Scientist: Which surface does the binder cover on this phage protein from Carnobacteriaceae, possibly one domain of a larger chain?

The target: MTDPIKPDHYRQGDMDLFEAWHATLPFDHYKTVMVCIAERYMKRDKDNPLQDLDKAIYTLQRLREKLEERDEQDA

The starting minibinder: NEYEEILREHLSPEQLKELEEGAARLAKEYEENGVVNLVEVTRLVANLVDSPEDLAKVFMGFEDAEEDQDGKGIPFKLMQLIAEALASQ

Predicted structure:
């Protein structure tokens, strides 16, 4: 399937920053980075705390998906 | 300017050249094609910053740049963000 999404500046297909980190870093480093990003959202005290919480949840959901992939491959 | 001094204090001349050439390549690709090679960004940072905590500091700066400038800040803030992470060591 070759229908890439055409981004305005850096989204190209399915690649985003989270995927680039997973593709490039050792898994232990990737996991620590994702935890740190989620922690940043949870500690941020801005005008929209529910949005920040949702961003933290989303970040952890992305990490969970990669952990599930690892468990399936190890099984 | 201020981050240039930090980079020279923490990086060898070869590392600094590699970072400068990489940042220029990313900026040129963005100017010509409207895209940023995120794997190359990650690789440049990972070659210069070893600890995962320091990687997270740089990468948090990339997320802030994305929110502020729709991602076009990443190629132009790479050296600043690495300098800031190195200075905090």
């Amino acid at each position: 399937m070759t229908d890439p999404i055409k981004p305005d500046h850096y989204r190209q297909g399915d690649m985003d920053l989270f995927e680039a980190w997973h593709a490039t870093l050792p898994f232990d480093h990737y996991k620590t980075v994702m935890v740190c990003i989620a922690e940043r959202y949870m500690k941020r005290d801005k005008d929209n705390p529910l949005q920040d919480l949702d961003k933290a949840i989303y970040t952890l959901q992305r990490l969970r998906e990669k952990l599930e992939e690892r468990d399936e491959q190890d099984a | 300017n201020e981050y240039e001094e930090i980079l020279r204090e923490h990086l060898s001349p070869e590392q600094l050249k590699e970072l400068e050439e990489g940042a220029a390549r990313l900026a040129k690709e963005y100017e010509e094609n409207g895209v940023v090679n995120l794997v190359e960004v990650t690789r440049l940072v990972a070659n210069l910053v070893d600890s995962p905590e320091d990687l997270a500091k740089v990468f948090m700066g990339f997320e802030d740049a994305e929110e502020d400038q729709d991602g076009k800040g990443i190629p132009f803030k790479l050296m600043q963000l690495i300098a800031e992470a190195l200075a905090s060591q």

Colleague: A mostly helical face. The binder's third helix lies against target Leu17, Trp21 and Thr24. Its fourth runs from target His29 and Val33 to the basic Arg40, Arg44 and Lys55. All structures and binding effects here are computed, not measured.

Scientist: What happens with G34N, T42H and P52Y together in the binder?

Colleague: The variant ranks far worse, with no reliable placement on the target. Originally, binder Thr42 rests against target Trp21, Thr24 and Leu25, Pro52 meets target His29 and Thr32, and Gly34 has no lasting partner. The larger rings may crowd the interface, but no replacement can be singled out.

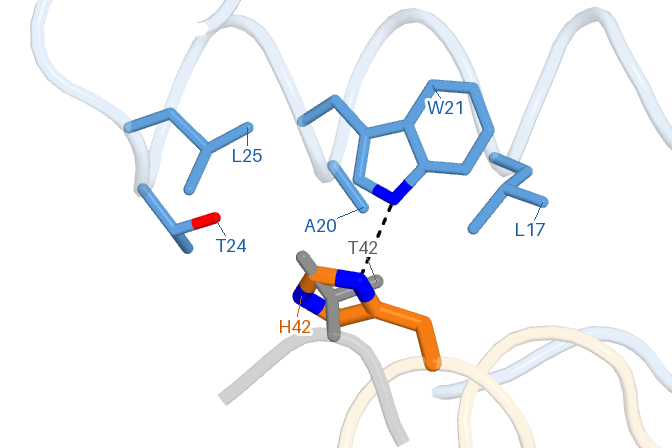
T42H near target Trp21, Thr24 and Leu25, with the old side chain gray, the new one orange and target residues blue. Only one of the repeated predictions is pictured each time, with dashes for its possible hydrogen bonds; the text counts only contacts that most of the models share.

Scientist: And L38A?

Colleague: It is predicted to be harmless. Binder Leu38 touches target Tyr10, Asp16 and Leu17, while alanine reaches only Leu17. That extra reach seems dispensable, though the starting design remains the running best.

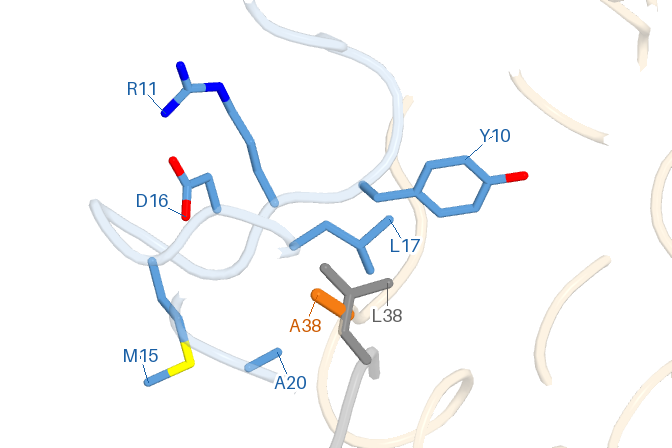
L38A beside target Tyr10, Asp16 and Leu17.

Scientist: How about T42R, P52N and M60E?

Colleague: They are expected to hurt badly, and no dependable complex emerges. Binder Met60 originally lies against target Ile37 and Arg40, and all three replacements bring polar or charged groups into closely fitted positions. Which matters most is unresolved.

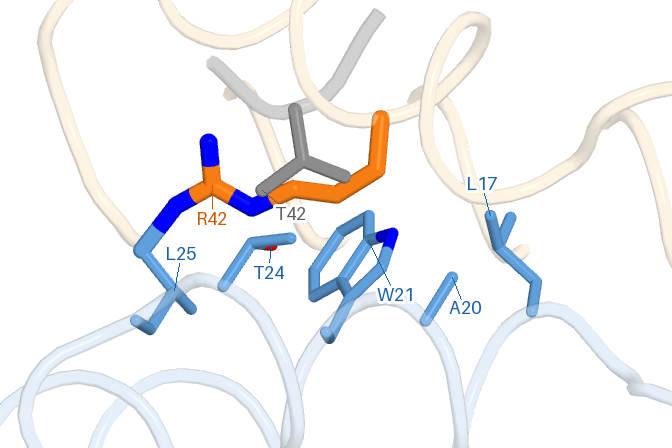
T42R near target Trp21, Thr24 and Leu25.

Scientist: What about V39F, P52F and D64E?

Colleague: This variant is computed to be strongly unfavorable, again with uncertain docking. In the running best, binder Val39 contacts target Met15 and Ala20, and Asp64 forms a salt bridge with target Arg40. Glutamate preserves the charge, so the bulky phenylalanines are plausible but unproven causes.

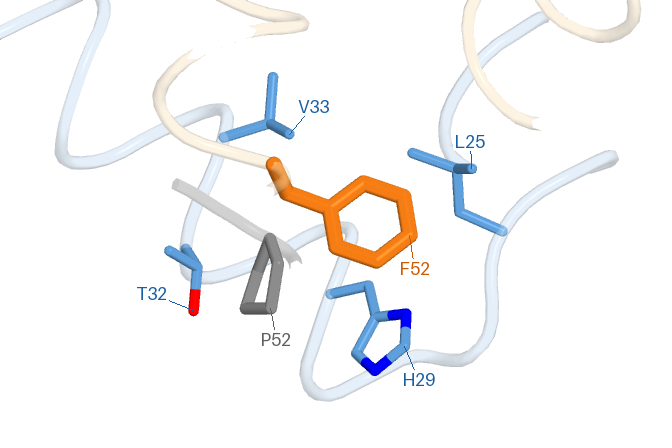
P52F near target His29, Thr32 and Val33.

Scientist: What does D70Q do?

Colleague: Predicted affinity is essentially unchanged. Binder Asp70, in a loop, makes a backbone hydrogen bond with target His9, whereas glutamine simply leans against that residue. The bond appears to matter little.

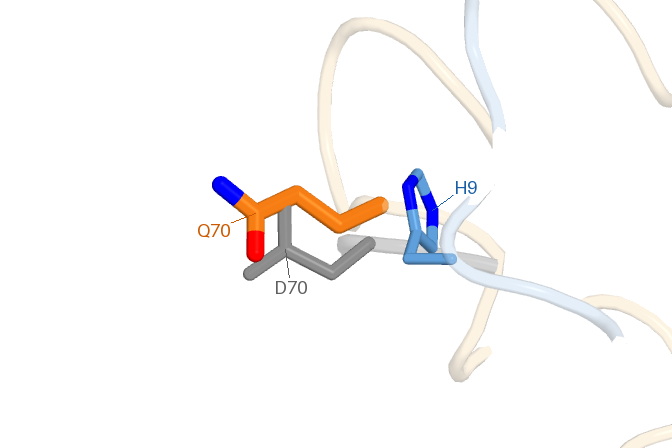
D70Q beside target His9.

Scientist: And D70Q combined with P52E and M60L?

Colleague: That ranks worse. Binder Glu52 and Leu60 keep their predecessors' neighbors, but Gln70 leaves target His9, and binder Glu67 loses its salt bridge to target Arg44. Since D70Q alone is neutral, suspicion falls on the other replacements, though the contacts don't settle it.

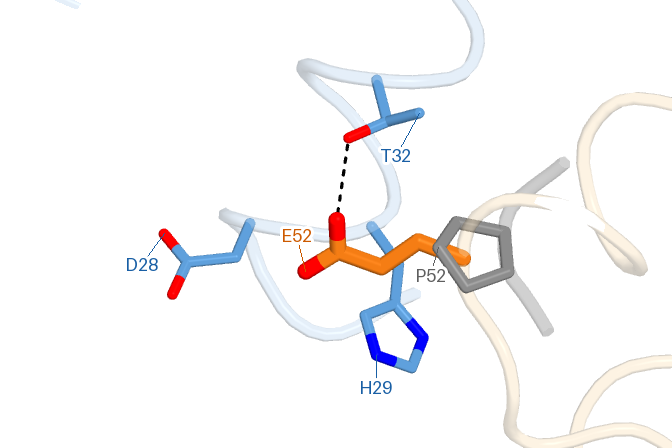
P52E beside target Asp28, His29 and Thr32.

Scientist: What comes of L38A, D70E and G71R?

Colleague: The ranking hardly moves. Binder Ala38 retains only target Leu17, and neither Glu70 nor Arg71 holds on near target His9. The binder shifts, and its Thr42 gains a hydrogen bond to target Trp21, which may offset the losses.

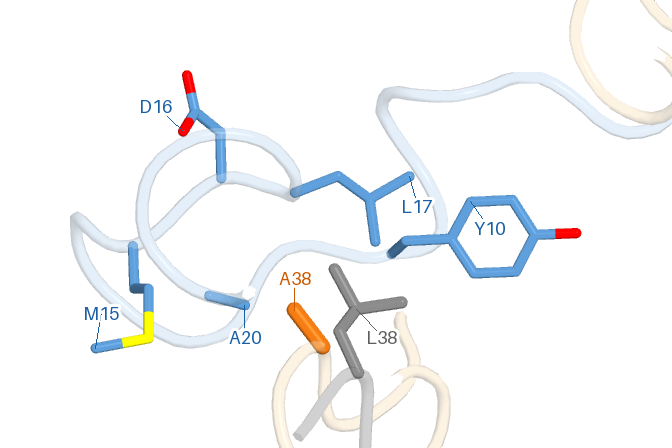
L38A with target Tyr10, Asp16 and Leu17.

Scientist: How does E66D fare?

Colleague: It is computed to be neutral. Binder Glu66 touches and hydrogen-bonds to target Tyr10, while the shorter aspartate has no stable partner. Binder Glu67 also loses target Arg44, so neither link looks essential.

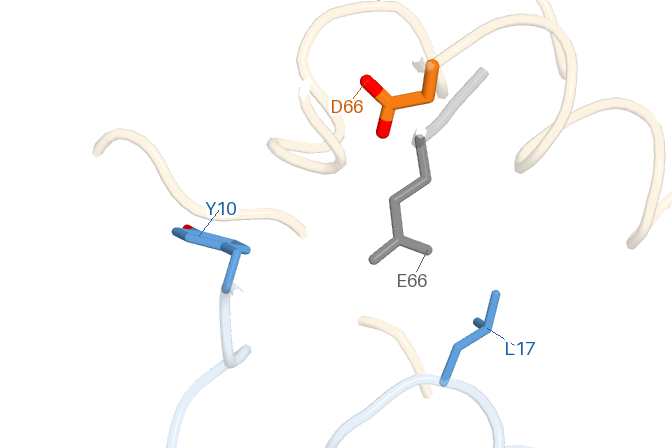
E66D near target Tyr10 and Leu17.

Scientist: And V35S?

Colleague: It is expected neither to help nor to hurt. Neither valine nor serine at this binder loop position engages the target consistently, and contacts exchanged elsewhere have no evident net effect.

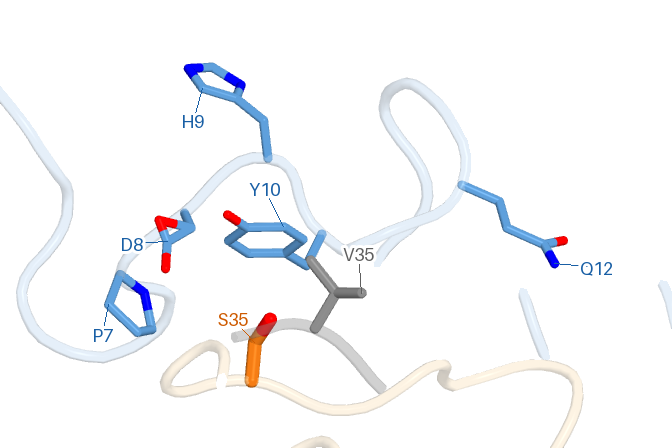
V35S near target His9, Tyr10 and Gln12.

Scientist: What about L38P?

Colleague: It ranks level with the running best, still the starting design. Proline keeps leucine's partners and adds target Met15 and Ala20. Touching more residues does not necessarily improve a design.

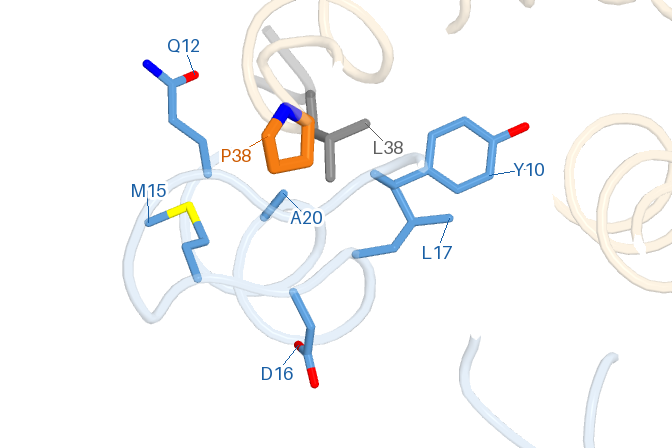
L38P among target Tyr10, Met15, Asp16, Leu17 and Ala20.

Scientist: What does L55Q do?

Colleague: It is predicted to be helpful and becomes the running best. Binder Leu55 only grazes target Leu25, His29 and Val33, whereas glutamine hydrogen-bonds to His29. An amide probably suits that polar ring better than a loosely fitted hydrocarbon. Binder Glu63 also gains contact with target Phe18, among other rearrangements.

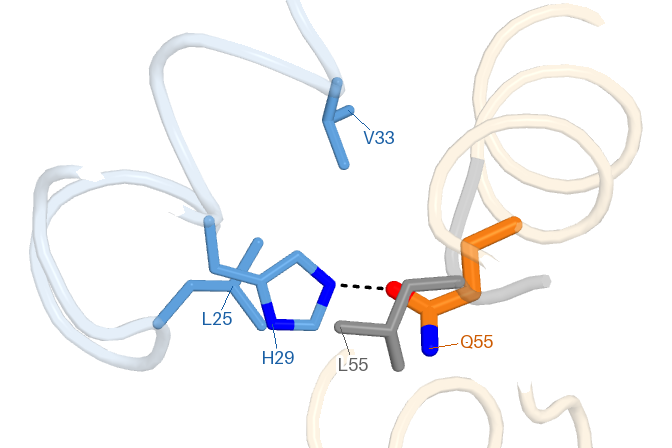
L55Q beside target Leu25, His29 and Val33.

Scientist: On that background, what about Q15K, M60E and F62L?

Colleague: Predicted affinity increases, and all three carry forward. Binder Glu60 keeps methionine's contact with target Ile37 and Arg40 and adds a salt bridge to Arg40. Binder residue 15 stays away from the target, and Leu62, like the phenylalanine, only brushes target Leu17. Charge pairing is the likeliest explanation, but the binder also shifts, and M60E is not isolated. Its earlier appearance with T42R and P52N shows how companions can obscure a replacement's effect.

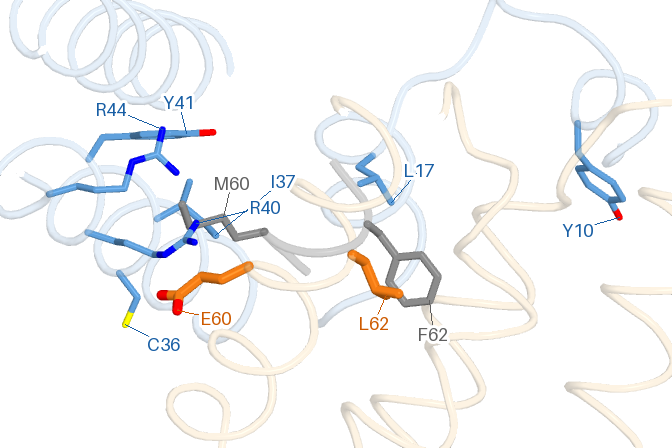
M60E and F62L with target Leu17, Ile37, Arg40, Tyr41 and Arg44.

Scientist: And E66V?

Colleague: It is predicted to be harmless, and is not kept. Binder Glu66 now merely skims target Leu17, while valine rests against target Tyr10. As with aspartate, this position seems tolerant.

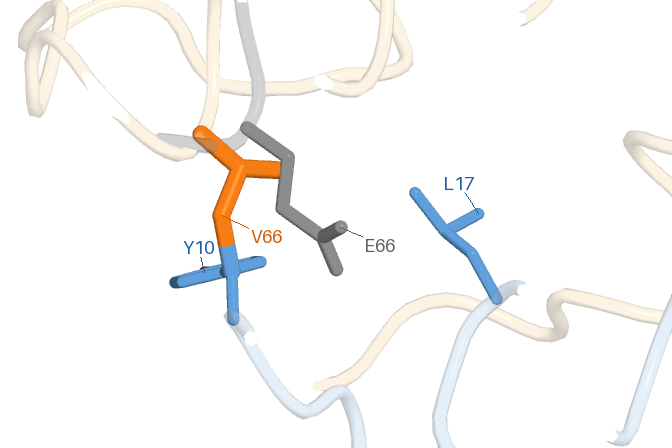
E66V near target Tyr10 and Leu17.

Scientist: How does P52L fare?

Colleague: It is computed to be favorable, giving a new running best. Leucine keeps proline's contacts with target His29 and Thr32 and reaches Val33, suggesting a better hydrophobic fit. The binder also shifts, and its Glu60 now pairs with target Arg44 as well as Arg40, so part of the gain may arise there.

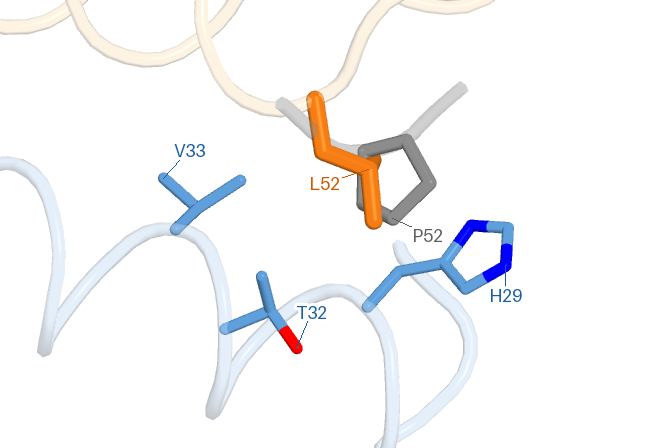
P52L beside target His29, Thr32 and Val33.

Scientist: What about P13K, L38K and E60D?

Colleague: They are expected to hurt. Binder residue 13 remains off the interface, and Lys38 keeps leucine's contacts while hydrogen-bonding to the backbone of target Met15. Binder Asp60 bridges to target Arg40 and hydrogen-bonds to target Tyr41, but loses Arg44. Its shorter reach may be responsible, although the replacements aren't separated.

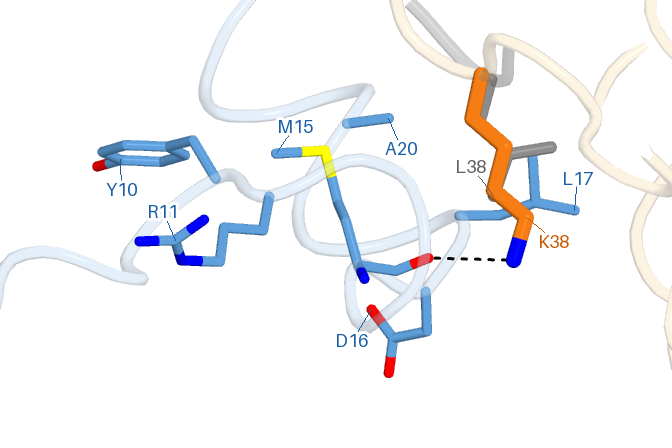
L38K near target Met15, Asp16 and Leu17.

Scientist: And E60R?

Colleague: Predicted affinity decreases sharply. Arginine touches target Ile37 and Tyr41, but puts positive charge beside target Arg40 and Arg44, where glutamate forms salt bridges. Binder Lys57 also ends up near Arg40's like charge. This single replacement is good evidence that charge matters here.

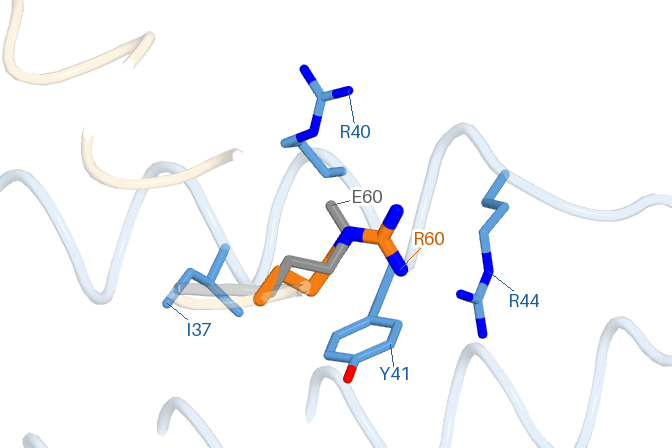
E60R among target Ile37, Arg40, Tyr41 and Arg44.

Scientist: What does D64A do?

Colleague: It ranks about the same. Binder Asp64 forms salt bridges with target Arg44 and Lys55, and alanine gives them up. Binder Glu63 gains a hydrogen bond to target Tyr41, which may compensate, or the neighboring acids may suffice. Asp64 stays.

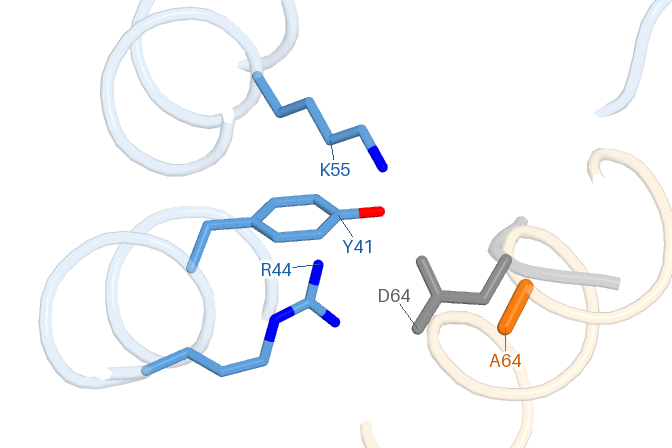
D64A near target Tyr41, Arg44 and Lys55.

Scientist: How about L38K, L52P and E63L?

Colleague: Together they are computed to be neutral, and none is kept. Binder Lys38 again bonds to the backbone of target Met15, and Pro52 gives up target Val33. Where binder Glu63 touches target Phe18, leucine also reaches Leu17, Trp21 and Tyr41. That hydrophobic contact may balance the return to proline.

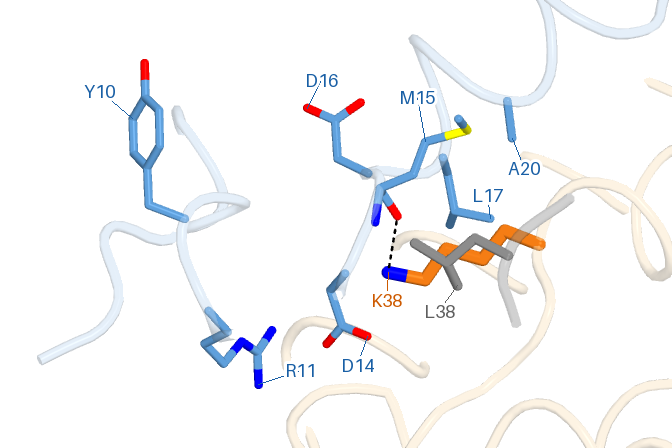
L38K with target Met15, Asp16 and Leu17.

Scientist: And V39I, F59Y and E60P?

Colleague: They are predicted to be very harmful, leaving no trustworthy binding arrangement. Proline removes the charge of binder Glu60 and could distort the fourth helix. Tyrosine adds a hydroxyl where binder Phe59 meets target Trp21 and Val33, and isoleucine adds bulk beside target Met15. Any of these could contribute.

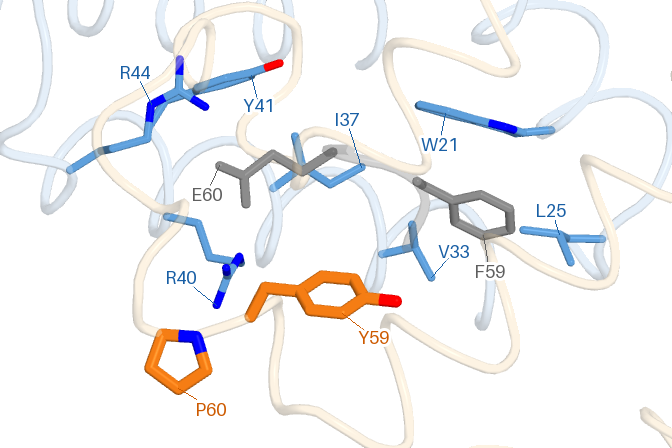
E60P and F59Y, with the variant laid onto the earlier design's pose, near target Trp21, Val33, Arg40 and Arg44.

Scientist: Which design comes out best overall?

Colleague: The one carrying Q15K, P52L, L55Q, M60E and F62L. It ranks far better than the start, with a confidently predicted interface.

Its sequence: NEYEEILREHLSPEKLKELEEGAARLAKEYEENGVVNLVEVTRLVANLVDSLEDQAKVFEGLEDAEEDQDGKGIPFKLMQLIAEALASQ

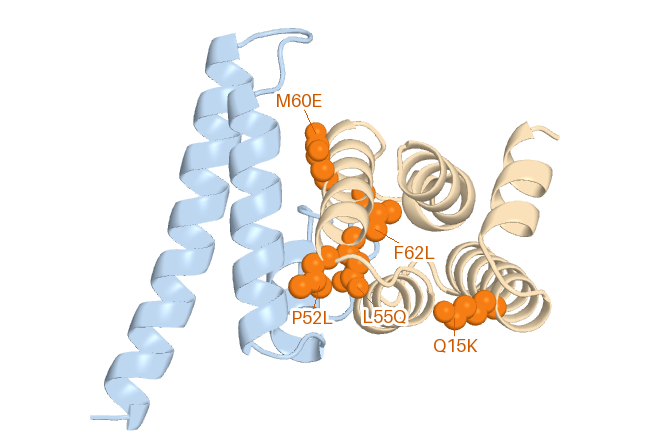
The final complex, with the target pale blue, the binder pale orange and side chains that differ from the start as orange spheres.

Scientist: So what does this target want from a binder?

Colleague: The predictions favor hydrophobic fit alongside well-placed negative charge. Binder Leu52 suits target His29, Thr32 and Val33, and Glu60 reaches target Arg40 and Arg44. Glutamine is preferred to leucine at binder position 55, although its hydrogen bond to target His29 does not persist in the final model. Binder Thr42 and Phe59 cover target Trp21 and, like Val39, are sensible to keep, though they only change in combinations. Binder positions 35, 38, 64, 66 and 70 tolerate the single replacements tried.

Above all, the predictions argue against positive charge at binder position 60. More tentatively, they discourage aspartate or proline there, larger side chains at 39 and 42, and aromatic or polar ones at 52.